Shaping a minibinder for the competence protein ComEA

A lysine on a short loop marks one edge of this site on ComEA, a competence protein from an Oceanospirillaceae bacterium. Beside it runs a helix that begins with hydrophobic side chains and ends with acidic ones. The binder is a helical protein of 64 residues. Every structure and binding outcome here comes from computation, and none from experiment.

Target sequence: MKFIPFISALCLSLMLSWSPLSFGAGESINLNTANAQEIAEALSGVGPVKALAIIALRDELGGFTDINQLLKVKGIGVSTIQRIGEQIVLE

Starting binder: EEDDDDLSDDDRELIDNAAWVYKILKKNGDDELIEMLKAVAKEEFKNKKAYEKLLKKMEKIENS

Here is the predicted structure of the unmutated complex.
């Protein structure tokens, strides 16, 4: 049995409770703490599937360190990063 | 496959992203996110043929 599914469930629950700054008040979103719904709602042109792609990439990388890492997601290119990059926080 | 010619560029992008996400989530064993992906993809696809294409890709990934 792996601990990873159990830890993932706990992370999802915590994300609902205490995102400190980006929850609907400002235009900023922390990709390292946001859930898929928050990402899809915050980032124009990023639908639910792309939001899940971002979450999957975050999990594979162990967290984002560079916004250019989003280029791995198909449909997110340099133009998209330039457009949404002002909204993105990586801490 | 002839059905692929009816797909928009947006539908193809969505299929490729969803298949890629499924591959990562299956590798990581994130069953909860896999179910979320399936639910989200079902609602996001406007073209039922595109959704069926995604299901076929997911089946291929599962069998490989």

At the start, the binder's first helix sets E13, D16 and N17 against target K74, and W20, V21 and I24 along the target helix from L52 to E60. Its second helix covers target P48, V49 and L52. All swaps are in the binder, and each mutant is made from and compared with the working design, the best so far.

What does E13N + I24W + E32F do to the starting binder?

Result: Predicted binding is greatly reduced, and the model cannot place the binder reliably. N13 removes the charge that paired with target K50, W24 adds bulk where isoleucine met target A56 and E60, and position 32 had no stable contact. Crowding at 24 is plausible, but the swaps cannot be separated.

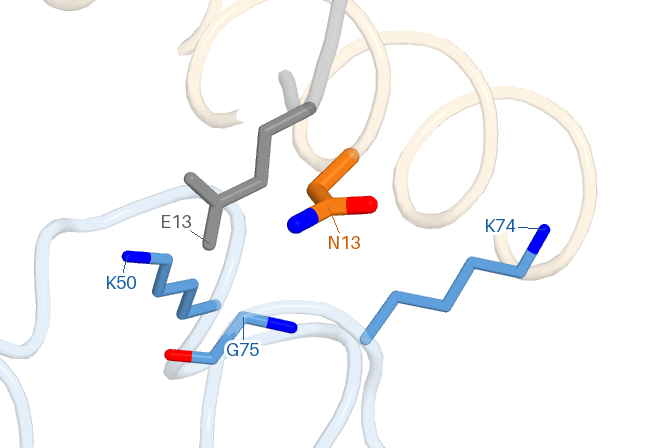
E13N near target K50, K74 and G75, with the old side chain gray, the new one orange and target residues blue. These views use one predicted model apiece and draw its polar contacts as dashes; some don't hold up in repeat predictions, and the text doesn't count them.

What happens with W20Y alone?

Result: Predicted binding is essentially unchanged. Tyrosine keeps the tryptophan's contacts with target A53 and L57, trades V73 for A56, and hydrogen bonds to target E60. The binder shifts and its L37 leaves target L52, so gains and losses may cancel.

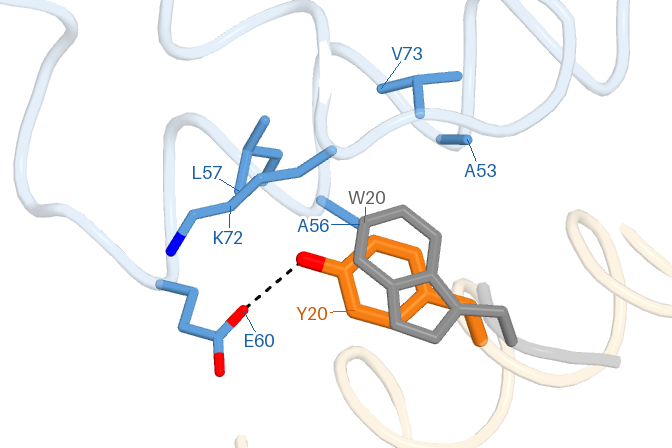
W20Y among target A53, A56, L57, E60 and V73.

How does E13Q + V21I + L33M fare?

Result: The mutant is predicted to weaken binding sharply, with no dependable docked arrangement. Q13 cannot form the salt bridge to target K50, and L33 had no consistent contact. I21 adds a carbon against target L52 and A53, where room may be short, though no single swap can be blamed.

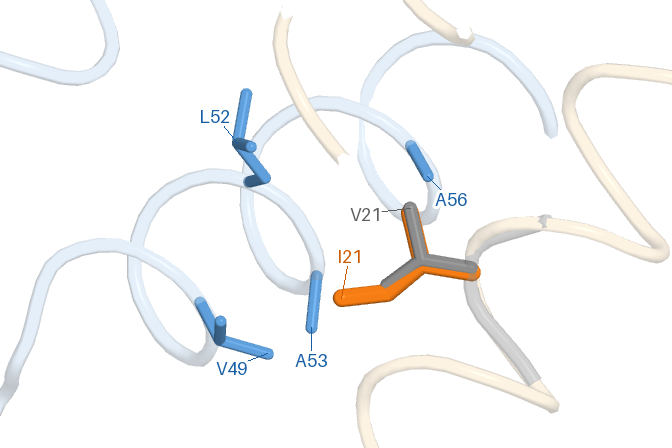
V21I laid onto the earlier pose, beside target V49, L52, A53 and A56.

What is the effect of E13T?

Result: Predicted binding stays about level. Threonine still touches target K74 but loses the salt bridge to K50 and the hydrogen bond to the G75 backbone. These seem dispensable, perhaps because water competes for exposed polar groups. Losing the charge at 13 is therefore unlikely, by itself, to explain the two earlier collapses.

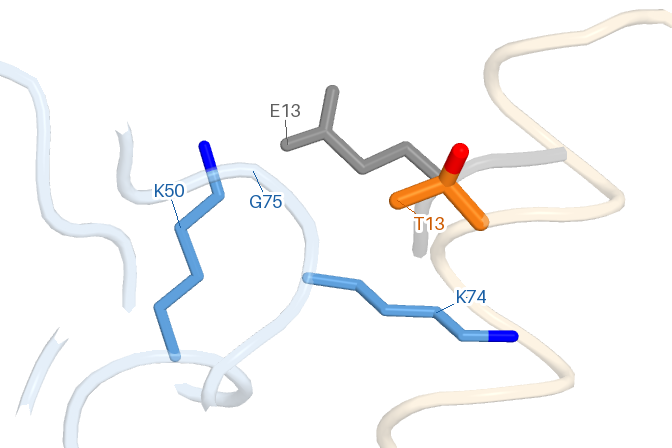
E13T near target K50, K74 and G75.

What follows from N17E + L37V + V40A?

Result: Predicted binding is reduced. N17 hydrogen bonded to the backbone of target K74, whereas E17 lies against target V49, K50 and A53 and takes over the K50 salt bridge from binder E13. V37 still reaches target L52, but A40 does not. Either the lost backbone bond or the thinner hydrophobic cover could contribute.

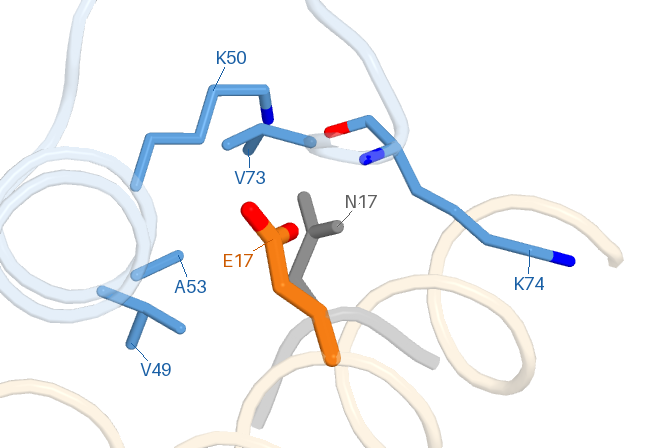
N17E among target V49, K50, A53 and K74.

What does V21Y + G29L + M36F do?

Result: Predicted binding falls steeply, and no trustworthy complex emerges. V21 and M36 both lay against target L52, and two aromatic rings may overfill that space. G29 had no regular target contact, but replacing a loop glycine could strain the binder's own turn.

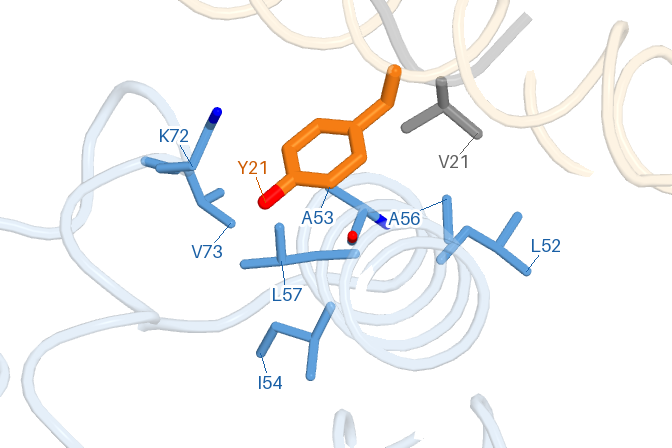
V21Y laid onto the earlier pose, near target L52, A53, A56 and L57.

How does L25F compare?

Result: This swap is predicted to strengthen binding, and the mutant becomes the working design. Leucine made no lasting target contact, while phenylalanine reaches target L52, I55 and A56. The longer, flat side chain probably buries hydrophobic surface that leucine left open. Binder W20 also exchanges its contact with target V73 for A56.

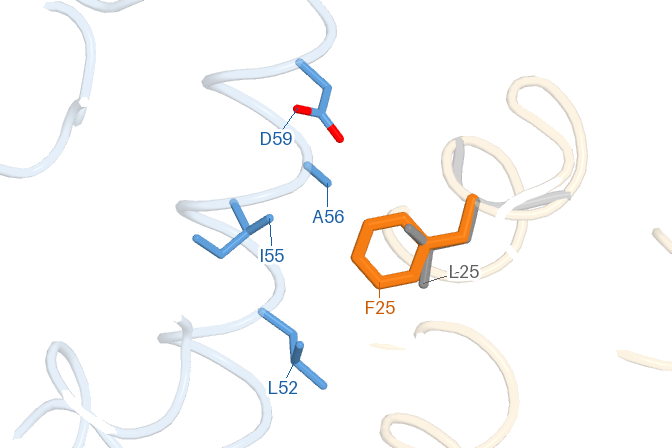
L25F by target L52, I55, A56 and D59, with the old binder laid onto the new pose.

What comes of D16Q + V21D + K27N?

Result: Predicted binding is far weaker, and the binder's placement becomes uncertain. Q16 and N27 remove the charges that paired with target K74 and E60, respectively. D21 puts a carboxylate where valine met target L52 and A53. Burying a charge is usually costly, but any of the three may contribute.

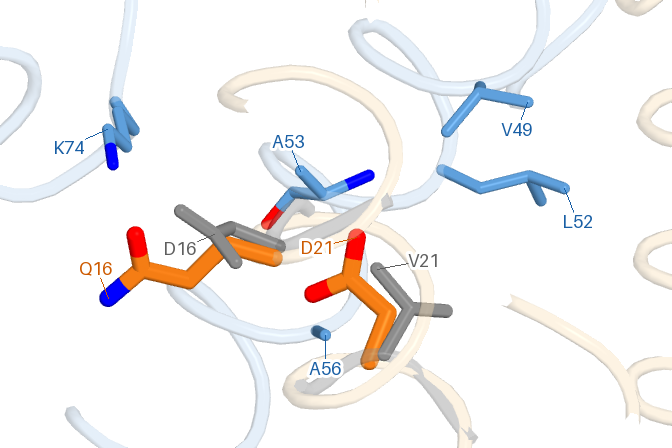
V21D and D16Q laid onto the earlier pose, near target L52, A53 and K74.

What about W20Y + I24V + V40A?

Result: There is no clear change in predicted binding. Y20 again hydrogen bonds to target E60, V24 keeps the contacts with target A56 and E60, and A40 still touches target P48. Binder M36 loses target L52. In this combination, smaller side chains at 24 and 40 appear tolerable.

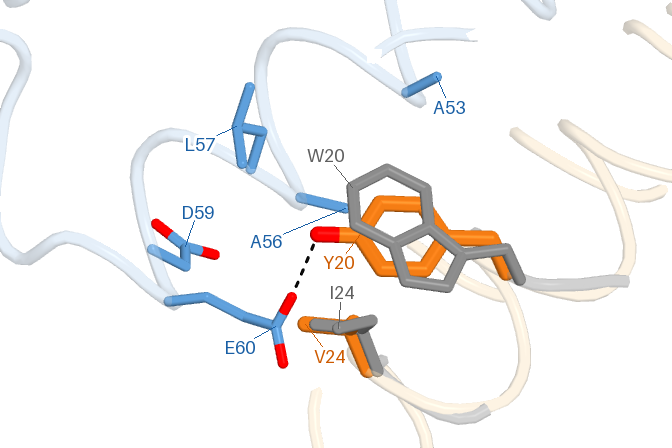
W20Y and I24V along target A53, A56, L57 and E60.

What does N17S do?

Result: Predicted binding is reduced. Serine keeps the hydrogen bond to the target K74 backbone but no longer nestles against that residue. Binder E13 also loses its salt bridge to target K50, and binder E44 leaves target P48. The hydrogen bond alone seems insufficient, suggesting that asparagine's size matters too.

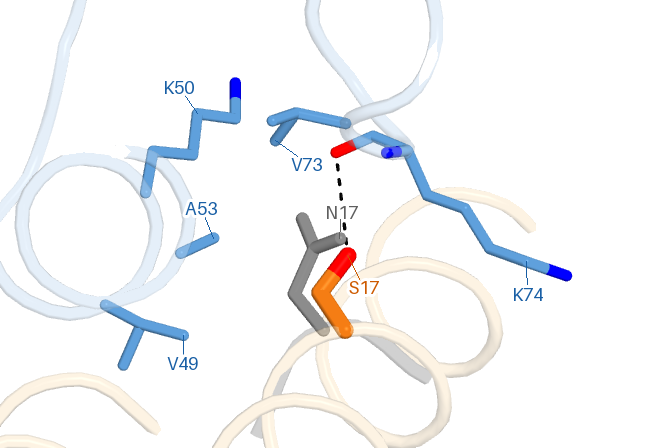
N17S near target K50, A53, V73 and K74.

How does N17L + N28S + E44F turn out?

Result: The combination is predicted to weaken binding. L17 touches target V49, K50, A53 and V73 but cannot hydrogen bond to the K74 backbone, and binder E13 and D16 lose contacts nearby. F44 stays against target P48 and V49 without the bond to the V49 backbone. Position 28 only grazes target D59, before and after. The added hydrophobic contact may not repay the lost polar ones.

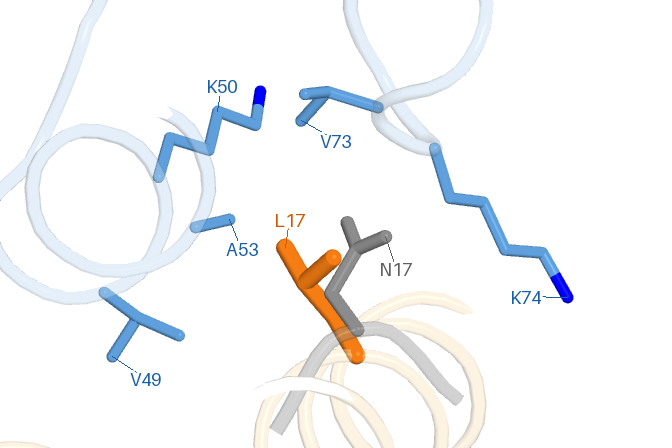
N17L among target V49, K50, A53, V73 and K74.

What is the outcome of W20Y + V21A + K60E?

Result: Predicted binding is improved, and all three swaps enter the working design. Y20 spans target A53, A56 and L57 and hydrogen bonds to target E60, which loses its salt bridge with binder K27. A21 retains target L52 but releases A53. The binder's own position 60, in its third helix, has no persistent target contact with either side chain. Earlier mutants with W20Y were neutral, so a smaller residue at 21 may help the helix settle, but neither V21A nor K60E is tested alone.

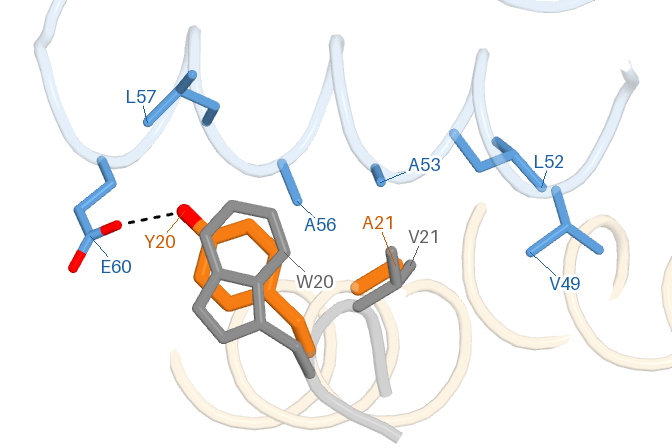
W20Y and V21A facing target L52, A53, A56, L57 and E60.

What happens with E44L?

Result: Predicted binding drops. Glutamate touched target G47 and V49 and hydrogen bonded to the V49 backbone, while leucine keeps only contact with V49. Backbone NH groups at the start of a helix lack partners within it, so this spot probably suits a polar side chain better than a hydrophobic one.

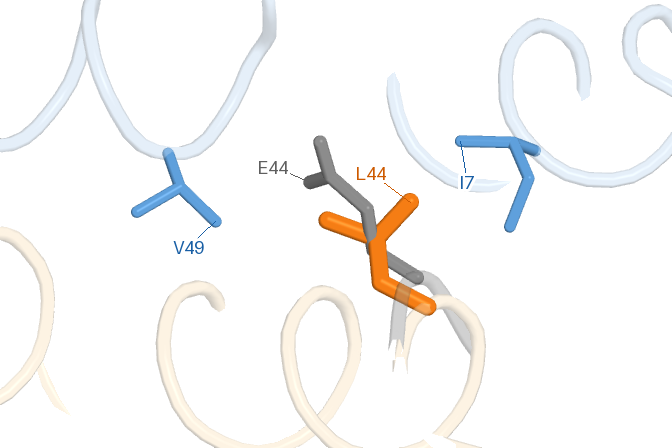
E44L near target V49 and I7, with the old binder laid onto the new pose.

How does N17Y fare?

Result: Binding is predicted to weaken. Tyrosine reaches more of the target, including K50 and the loop from V73 to I76, and hydrogen bonds to the G75 and I76 backbone. However, the bond to the K74 backbone goes, and binder E13 loses target K50 and K74. Every replacement at 17 breaks the E13 salt bridge, but E13T does so harmlessly, so asparagine's own fit is the likelier explanation.

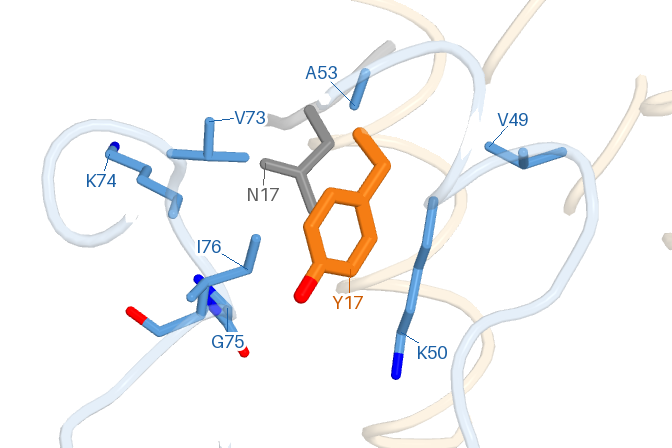
N17Y beside target K50, A53 and V73 to I76.

What is the effect of K42R?

Result: Predicted binding is about the same. Neither side chain at this second-helix position engages the target consistently, and the positive charge is preserved.

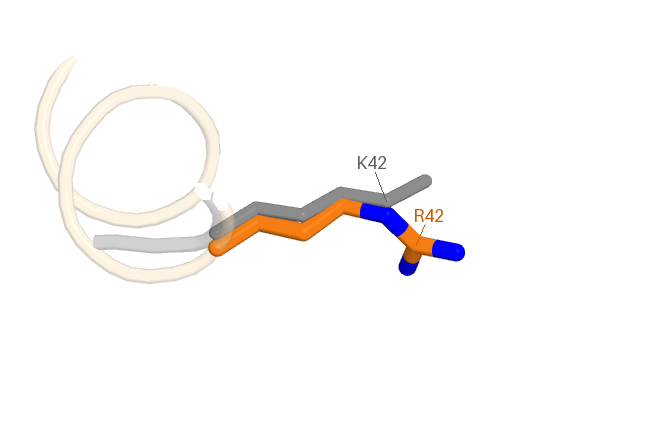
K42R, with no target residue close enough to be drawn.

What does E13Q + Y20K + A21L do?

Result: A large loss of binding is predicted, with no credible docking. Q13 gives up the charge facing target K50, and K20 replaces the ring that covered target A53, A56 and L57. L21 adds bulk beside target L52. Every mutant that enlarges position 21 loses its placement, though always with other swaps present.

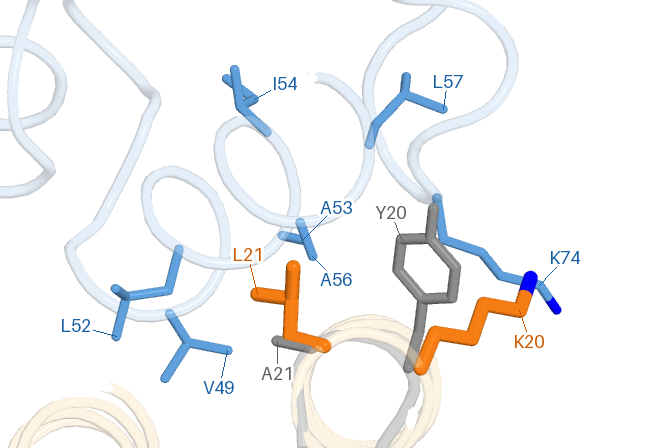
Y20K and A21L laid onto the earlier pose, near target L52, A53, A56 and L57.

What results from L14K + A41V + E44R?

Result: Predicted binding is effectively unchanged. K14 only brushes target V49, where leucine sat firmly, and V41 loses alanine's faint contact with it. R44 moves to target P48 and lacks the V49 backbone bond, while binder V40 gains target V49 and L52. That repacking may compensate, so glutamate at 44 is not indispensable in every setting.

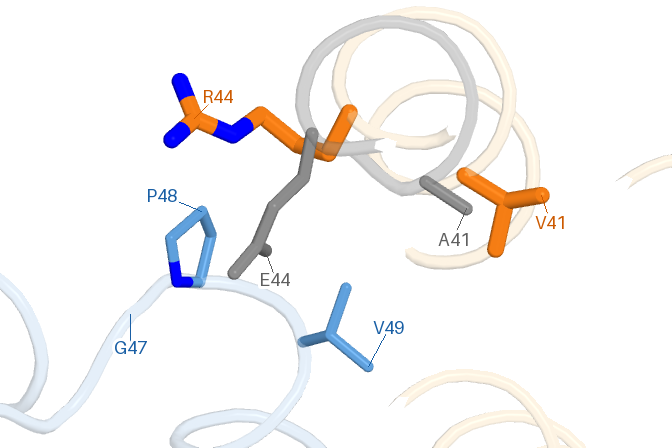
E44R and A41V near target G47, P48 and V49.

The best design overall carries W20Y + V21A + L25F + K60E. Its predicted binding is greatly improved over the start, and its interface is modelled with confidence.

Final binder: EEDDDDLSDDDRELIDNAAYAYKIFKKNGDDELIEMLKAVAKEEFKNKKAYEKLLKKMEEIENS

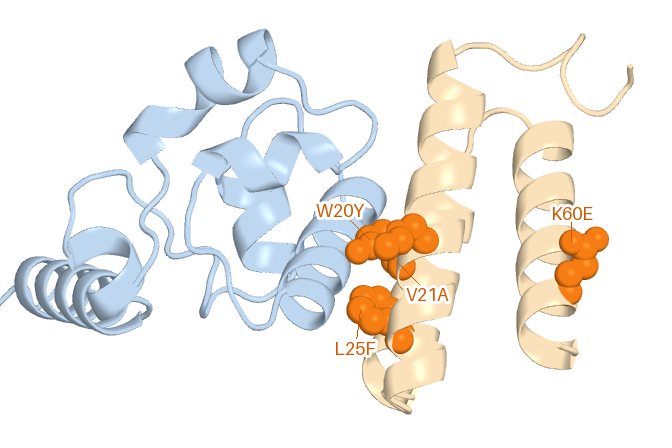
The final complex, with the target pale blue, the binder pale orange and side chains that differ from the start as orange spheres.

The predictions favor a binder that covers the target's hydrophobic helix face and fits the polar backbone nearby. Phenylalanine at binder position 25, over target L52, I55 and A56, gives the only gain traced to a single swap. Position 20 suits an aromatic ring across target A53 to L57, with tyrosine also bonding to target E60. Position 21 appears to need a small nonpolar residue, and position 24 a modest aliphatic one. Binder M36 and L37 complete the cover of target L52.

At the edges, the predictions favor asparagine at 17 against the target K74 backbone, and a polar residue at 44, with glutamate bonding to the target V49 backbone. Positions 13 and 42 tolerate some change. The predictions argue against replacing N17, even for more contact, and against a hydrophobic residue at 44. On the less direct evidence of combined swaps, they also disfavor bulk or charge at 21.